# Editing a nanobody against a Lactococcus ArsR family regulator

The target is an ArsR family transcriptional regulator from Lactococcus: MIKLYFINHCYSSKRAREWLTSYNIPFTEINVAKDDLSTSDFLHILSLTENGIDDILLERSTMYKKYHHSFEESSLSEMISFLKRYRTVIRTPIIVDETKLLVGFTENRARKFLPRFHKNIYFDFMAENKAE

The starting nanobody, numbered sequentially rather than by an antibody scheme: QVQLVESGGGVVQPGRSLRLSCAASGFLRHVLQEGWYRQAPGKQRELVASIILLDGKTNYADSVKGRFTISRDNSKNTMYLQMNSLKPEDTAVYYCAKSKGGRLNSKNAYWGQGTQVTVSS

The predicted pose of the binder on its target:
Amino acid sequence: MIKLYFINHCYSSKRAREWLTSYNIPFTEINVAKDDLSTSDFLHILSLTENGIDDILLERSTMYKKYHHSFEESSLSEMISFLKRYRTVIRTPIIVDETKLLVGFTENRARKFLPRFHKNIYFDFMAENKAE
Amino acid sequence: QVQLVESGGGVVQPGRSLRLSCAASGFLRHVLQEGWYRQAPGKQRELVASIILLDGKTNYADSVKGRFTISRDNSKNTMYLQMNSLKPEDTAVYYCAKSKGGRLNSKNAYWGQGTQVTVSS
């Protein structure tokens, strides 16, 4: 099942939601600012990144700018705790399933979440074979 | 610049054991996973064992399951590979690797220079 991690008042989050809806792709939404984010959620996302937690940090955010020097001295566990407390440092949207991750939204990069029909030939649009 | 250094390689007879160590020359922030690769002459480098640091979950190549054990000493920031019941097929250069992301063999991972393990009569 695809998960969309979003915040309100984020144009890219809105675009991602509209794109998933327009292709009838099933997904669940997680409000990064309001919902509980478990350590296991972060571990799964990190397991799909190239560069670990740096791939999900929003460097232009006020909280990143205020605390970024502390990041250099932090363990991964401490960083996850920090992200749970200061949610605005997390890049959004995040689109993720069992095997695929996209941080930020562009249509070209989101194509990997299309059902098999849109990739090769229609056949598996109802199936959640997006896990790969 | 941080460097990984392997140690503990050598020449041993079949059926014997070796323990490899991997130490870093400095601090690597936010490492997600660590592991061991090996490369035999004329072959591609292959994953031997890996460990996710946060939860301790391990993974092993089928050829070494039950014989090799990956572990860490967090107080020394040192990773180990215990290699039991060694076979001639285990002869290779062994590399340690560390990655911040989910792919241990990515170009952004940190690699050691390797240590030779030779298993022969």

Every structure and outcome here is a computed view of the interface, not a laboratory measurement.

1. How does the L32F mutant stack up on predicted binding against the template, our best design so far and at present the starting nanobody? Ahead of it. In the binder's CDR1 loop, leucine 32 rests against target L46, whereas phenylalanine also reaches target L43, S47 and L76. The broader ring probably covers this largely hydrophobic helical surface more fully. Elsewhere, binder R29 gains a salt bridge to target D54, and binder R103 loses one to target E50. L32F joins the template.

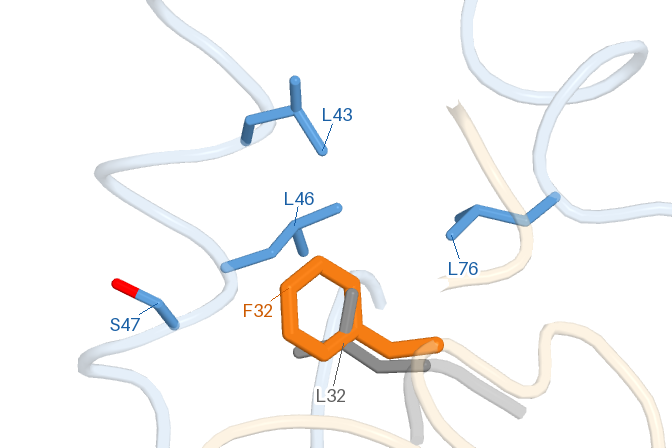
L32F beside target L43, L46, S47 and L76, with the old side chain in gray, the new one in orange and target residues in blue. Here and below, any dashes link polar atoms that lie close in one sampled model; the text counts only contacts that most of the models share.

2. Does I52N/G101L/G102M/N108L favour predicted binding or disfavour it? It strongly disfavours it. In the template's CDR3, G101 lies lightly against the target's T49 to G52 loop, G102 makes backbone hydrogen bonds with target L46 and T49, and N108 bonds to the backbone of target E50. Binder I52, in CDR2, only grazes target L43. The mutant cannot be placed reliably, so we can only suspect that bulky replacements for the glycines obstruct the close approach of the backbones. The template stays.

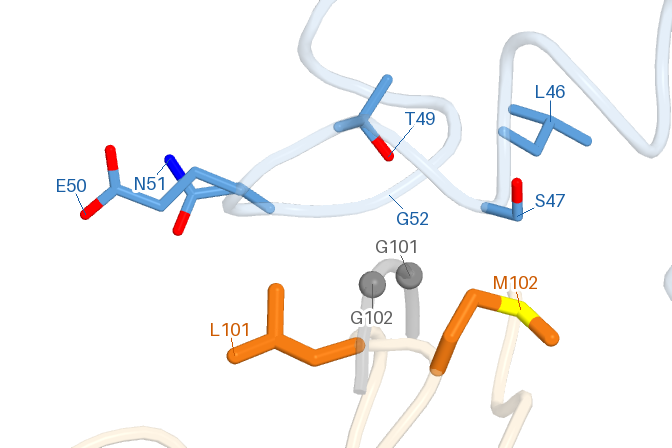
G101L and G102M with target L46, S47 and T49 to G52.

3. Is predicted binding gained or reduced with L54W/G101S? Greatly reduced, so neither edit is kept. In CDR2, tryptophan retains the leucine's contacts with target T39, L43 and S77 but misses I80. Binder S101 adds a hydrogen bond to the backbone of target E50, and binder R103 regains its salt bridge. However, binder F32 loses target L76, binder D55 loses target L43, and binder G102 loses its bond to target L46. The larger residues may make their new contacts at the expense of the surrounding fit.

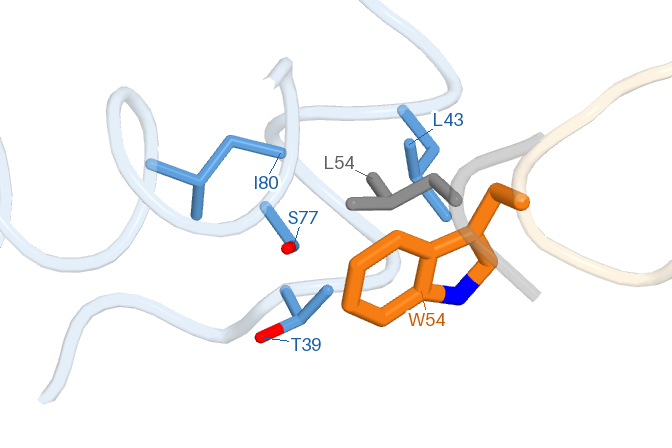
L54W with target T39, L43, S77 and I80.

4. Is the L54V/G101Y mutant expected to bind better than the template, worse, or the same? Far worse, and we leave it behind. No dependable arrangement of the complex emerges. Valine has less reach than the leucine that spans target T39, L43, S77 and I80, while tyrosine puts a large ring where glycine sits close to the target's loop. Either could be responsible.

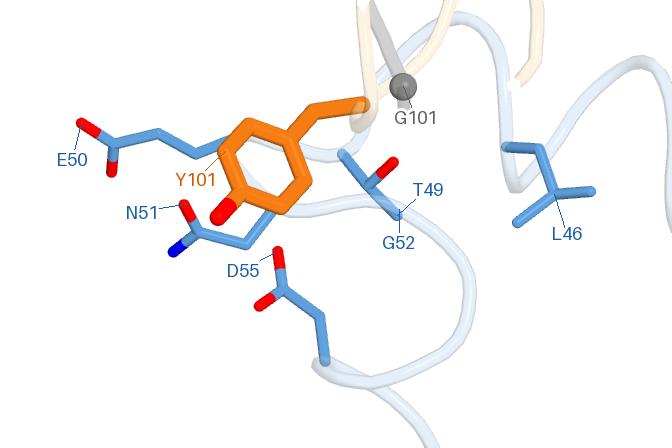
G101Y, with the mutant laid onto the earlier design's pose, near target L46 and T49 to G52.

5. How would R29L/L54A/K100S/N108R change the binder's modelled engagement with the target? It weakens it sharply. In the template, binder R29 and K100 both form salt bridges with target D54, and these edits remove both charges. They also trim the hydrophobic side chain at binder 54 and replace the asparagine that bonds to target E50. Without a trustworthy structure of the mutant we cannot divide the blame, and none of the edits goes forward.

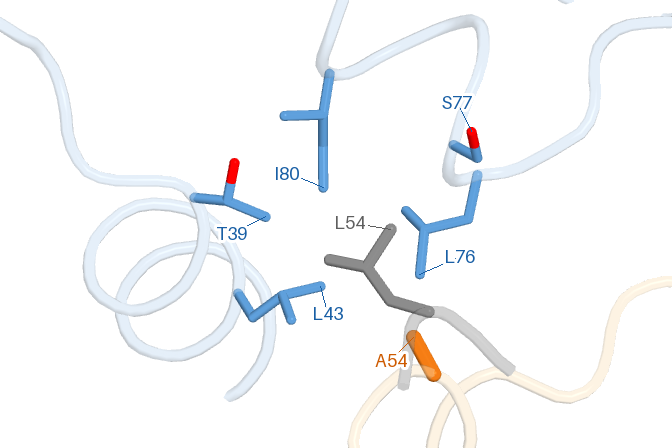
L54A with target T39, L43, L76, S77 and I80.

6. Where does H30Y/G101Y stand against the template on predicted binding? Far behind it. Binder H30, in CDR1, nestles among target I53, L76 and M79 and hydrogen-bonds to target S74. Tyrosine may be too long for that site, but the mutant's placement is too uncertain to tell. G101Y also appears in mutant 4 and could account for the drop by itself. We keep the template.

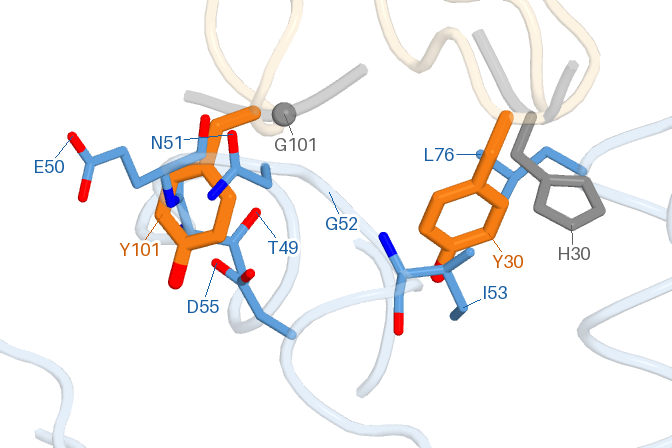
H30Y and G101Y, with the mutant laid onto the earlier design's pose, near target T49 to I53 and L76.

7. Does Q33L/K107P favour or disfavour binding in the prediction? It favours it. Neither position, 33 in CDR1 or 107 in CDR3, holds a steady contact with the target before or after, so direct contacts do not explain the gain. Binder K100 does pick up packing against target N51 and a backbone hydrogen bond with target G52. Proline restricts the backbone, so a better-set CDR3 is one possibility, though the leucine could equally matter. Both edits enter the template.

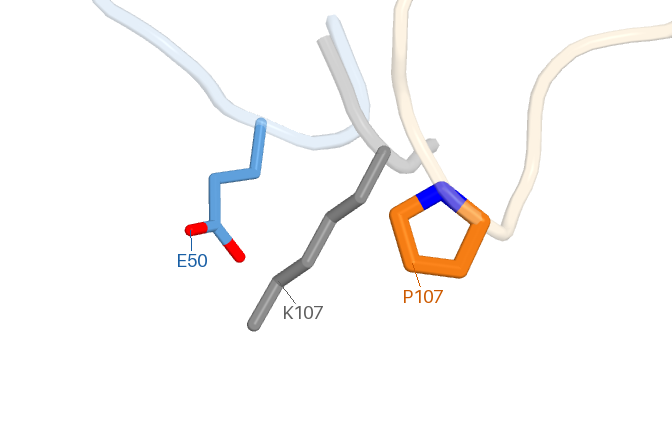
K107P with target E50.

8. With H30L/K100S, is computed binding gained or reduced? Reduced. Leucine 30 still meets target I53 but gives up the histidine's packing with target L76 and M79 and its hydrogen bond to S74. Serine 100 bonds to the backbone of target N51 and G52 but has no charge to pair with target D54. Binder R29 also leaves target D54, bonding instead to the target backbone at F71, E72 and S74. The new bonds apparently do not repay the losses, and the template stands.

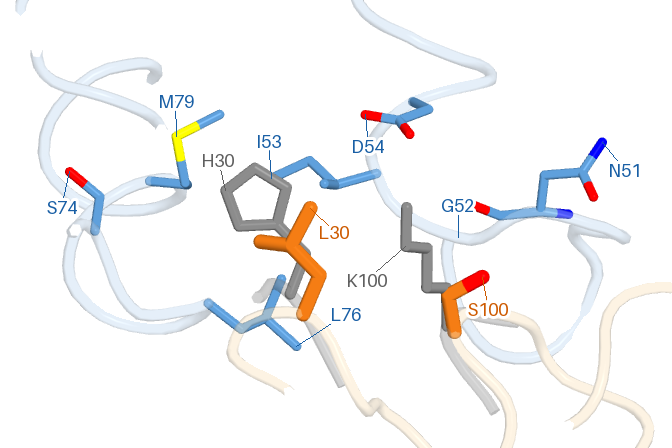
H30L and K100S with target N51 to D54, S74, L76 and M79.

9. Should we expect R29L/V31F/F32V/G101H to bind better, worse or the same? Much worse, so it is dropped. It removes binder R29, which pairs with target D54, and shrinks binder F32, which covers the patch around target L46. It also puts rings at binder 31 and 101, where smaller residues only brush the target. Lost contacts and crowding are both plausible, but there is no reliable bound structure to inspect.

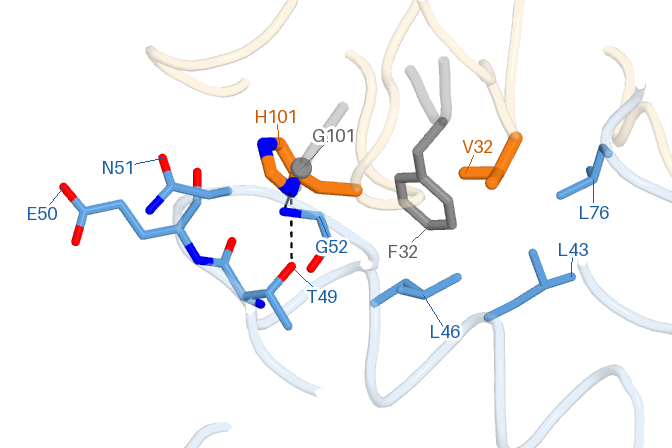
G101H and F32V with target L43, L46, T49 to G52 and L76.

10. What does F32M do to predicted engagement? It weakens it. Methionine keeps target L46, S47 and L76 but loses L43. Binder H30 gains contact with target S74, while binder K100 stops packing against target N51. Since this edit comes alone, we can infer that being hydrophobic is not enough here: a flexible chain seems to cover the patch less well than a flat ring. F32 stays.

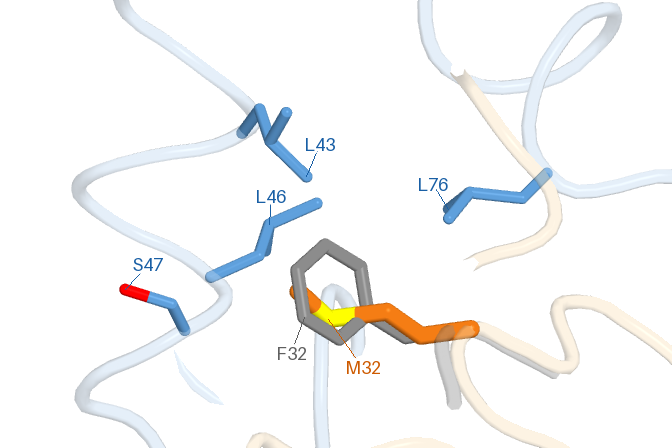
F32M with target L43, L46, S47 and L76.

11. How does L53P/A109S compare with the template on predicted binding? Roughly level. Binder positions 53, in CDR2, and 109, in CDR3, make no lasting contact with the target in either form. Binder H30 loses its hydrogen bond to target S74 and binder L54 loses target I80, with no evident net cost. The edits appear tolerated, but the template does not change.

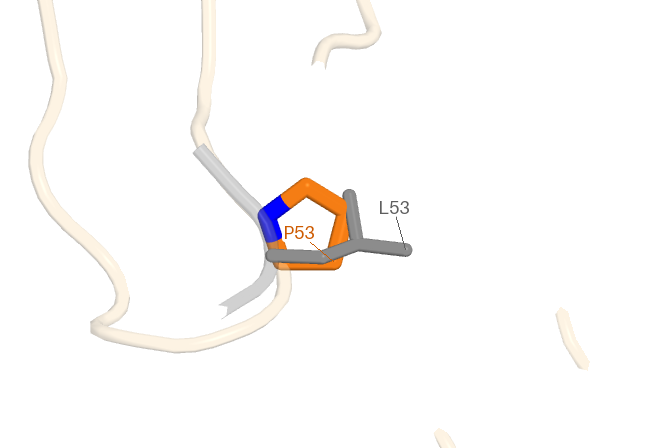
L53P, with no target residue close enough to be drawn.

12. Is modelled binding favoured or disfavoured by F27S/R29L/V31I/F32W? Heavily disfavoured, and all are discarded. These edits rewrite much of CDR1, where F27 lies against target E73 and S74, R29 engages target D54 and E72, and F32 covers the hydrophobic patch. The prediction settles on no convincing complex. Tryptophan may be too large at 32, but removing the ring at 27 and the charge at 29 could matter just as much.

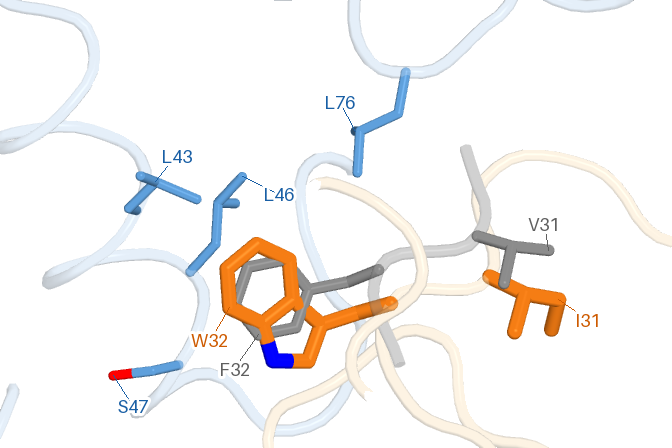
F32W and V31I with target L43, L46, S47 and L76.

13. Does K100V/G101S/R103M/N108T bring a gain or a reduction in predicted binding? A reduction. Binder V100 and S101 still lie against the target's loop, but the salt bridges from binder K100 to target D54 and binder R103 to target E50 disappear. So do the hydrogen bond from binder 108 to target N51 and the backbone bonds from binder 100 and 102 to target G52 and T49. This polar, acidic stretch seems to need more than packing alone. The template is retained.

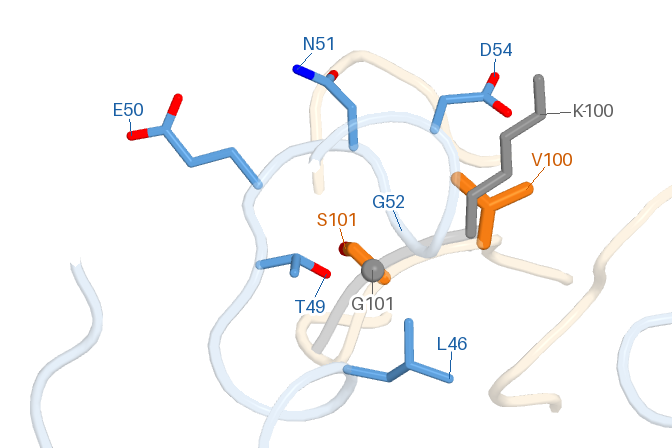
K100V and G101S with target L46, T49 to G52 and D54.

14. Is F32L/P107K predicted to be better, worse or the same for binding? Worse. Both edits restore starting residues. Leucine 32 holds target L46 and L76 but lets go of L43 and S47, and binder H30 loses target L76. Binder 107 has no steady contact either way. The reduced coverage agrees with mutant 1, although losing the proline may contribute. F32 and P107 remain.

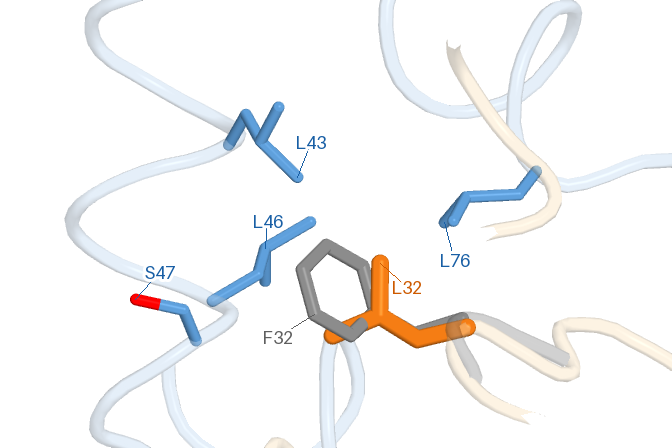
F32L with target L43, L46, S47 and L76.

15. How would L54I/K100S alter computed engagement? It weakens it, so the template holds. Isoleucine, branched nearer the backbone, keeps target L43, L76 and S77 but not I80. Serine again bonds to the target loop's backbone while giving up the salt bridge to target D54, and binder H30 loses target L76 and its bond to S74. Mutant 11 loses the I80 contact and the S74 bond yet stays level, which casts some suspicion on K100S without isolating it.

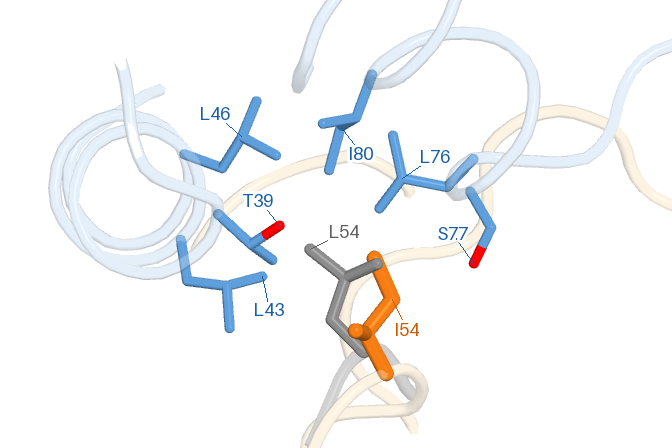
L54I with target L43, L76, S77 and I80 among the residues drawn.

16. How does L28I/L53P/K57R/K100H stack up against the template on predicted binding? Ahead of it. Histidine 100 stays against target N51 but loses the lysine's salt bridge to target D54 and backbone bond to G52, so neither is indispensable in this setting. Binder I28 and P53 make no steady contact, and binder R57 just skims target L43. Binder H30 now bonds to target S74 backbone to backbone, and binder L54 loses target I80. These contacts do not readily explain the gain, and no single edit can claim it. All four join the template.

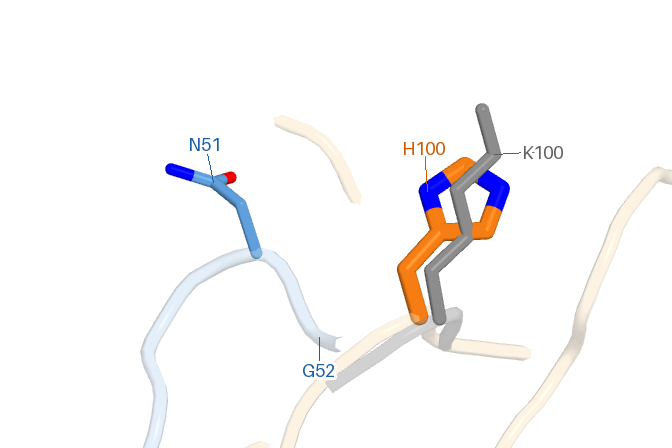
K100H, with the old binder laid onto the new pose, beside target N51 and G52.

17. On this template, does F32M favour predicted binding or disfavour it? It disfavours it. Methionine now keeps target L43, L46 and S47 but loses L76, while binder H100 gains a backbone bond with target G52. In mutant 10 the missing contact is target L43, which suggests that methionine struggles to hold L43 and L76 at once, as phenylalanine does. We keep F32.

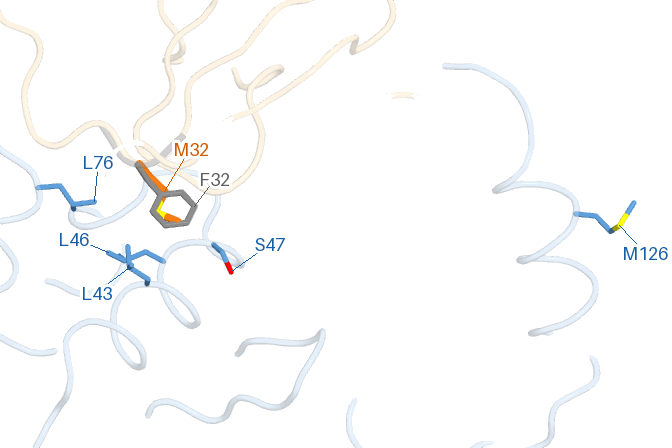
F32M with target L43, L46, S47, L76 and M126.

The best design overall is mutant 16, which carries L28I/L32F/Q33L/L53P/K57R/K100H/K107P. It is predicted to bind far better than the starting nanobody, and its interface is modelled with confidence.

Its sequence is: QVQLVESGGGVVQPGRSLRLSCAASGFIRHVFLEGWYRQAPGKQRELVASIIPLDGRTNYADSVKGRFTISRDNSKNTMYLQMNSLKPEDTAVYYCAKSHGGRLNSPNAYWGQGTQVTVSS

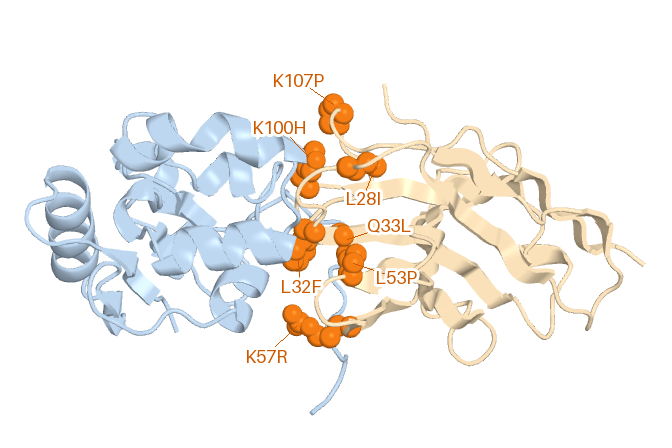
The whole final complex, with the target in pale blue, the binder in pale orange and the side chains that differ from the start as orange spheres.

So what does this target want from a binder? The predictions most clearly favour phenylalanine at binder 32, spanning target L43, L46, S47 and L76, where single edits put it above both leucine and methionine. Around it, the favoured design has leucine at 54 against target L43, L76 and S77, histidine at 30 among target I53, L76 and M79, and a ring at 27 against target E73 and S74.

Along the polar part of the site, the predictions favour designs that keep arginines at binder 29, for target D54 and E72, and at 103, for target E50. Binder H100 and N108 meet target N51, and glycines at 101 and 102 probably let CDR3 approach closely enough for backbone hydrogen bonds. Positions with little direct contact are worth varying too, since they feature in both combinations that improve the prediction.

The predictions argue against adding a side chain at binder 101, replacing binder L54 or H30, putting serine at 100, and stripping the arginines that face the target's acidic residues. Those warnings all come from combined edits, so they are less certain than the preference for phenylalanine at 32.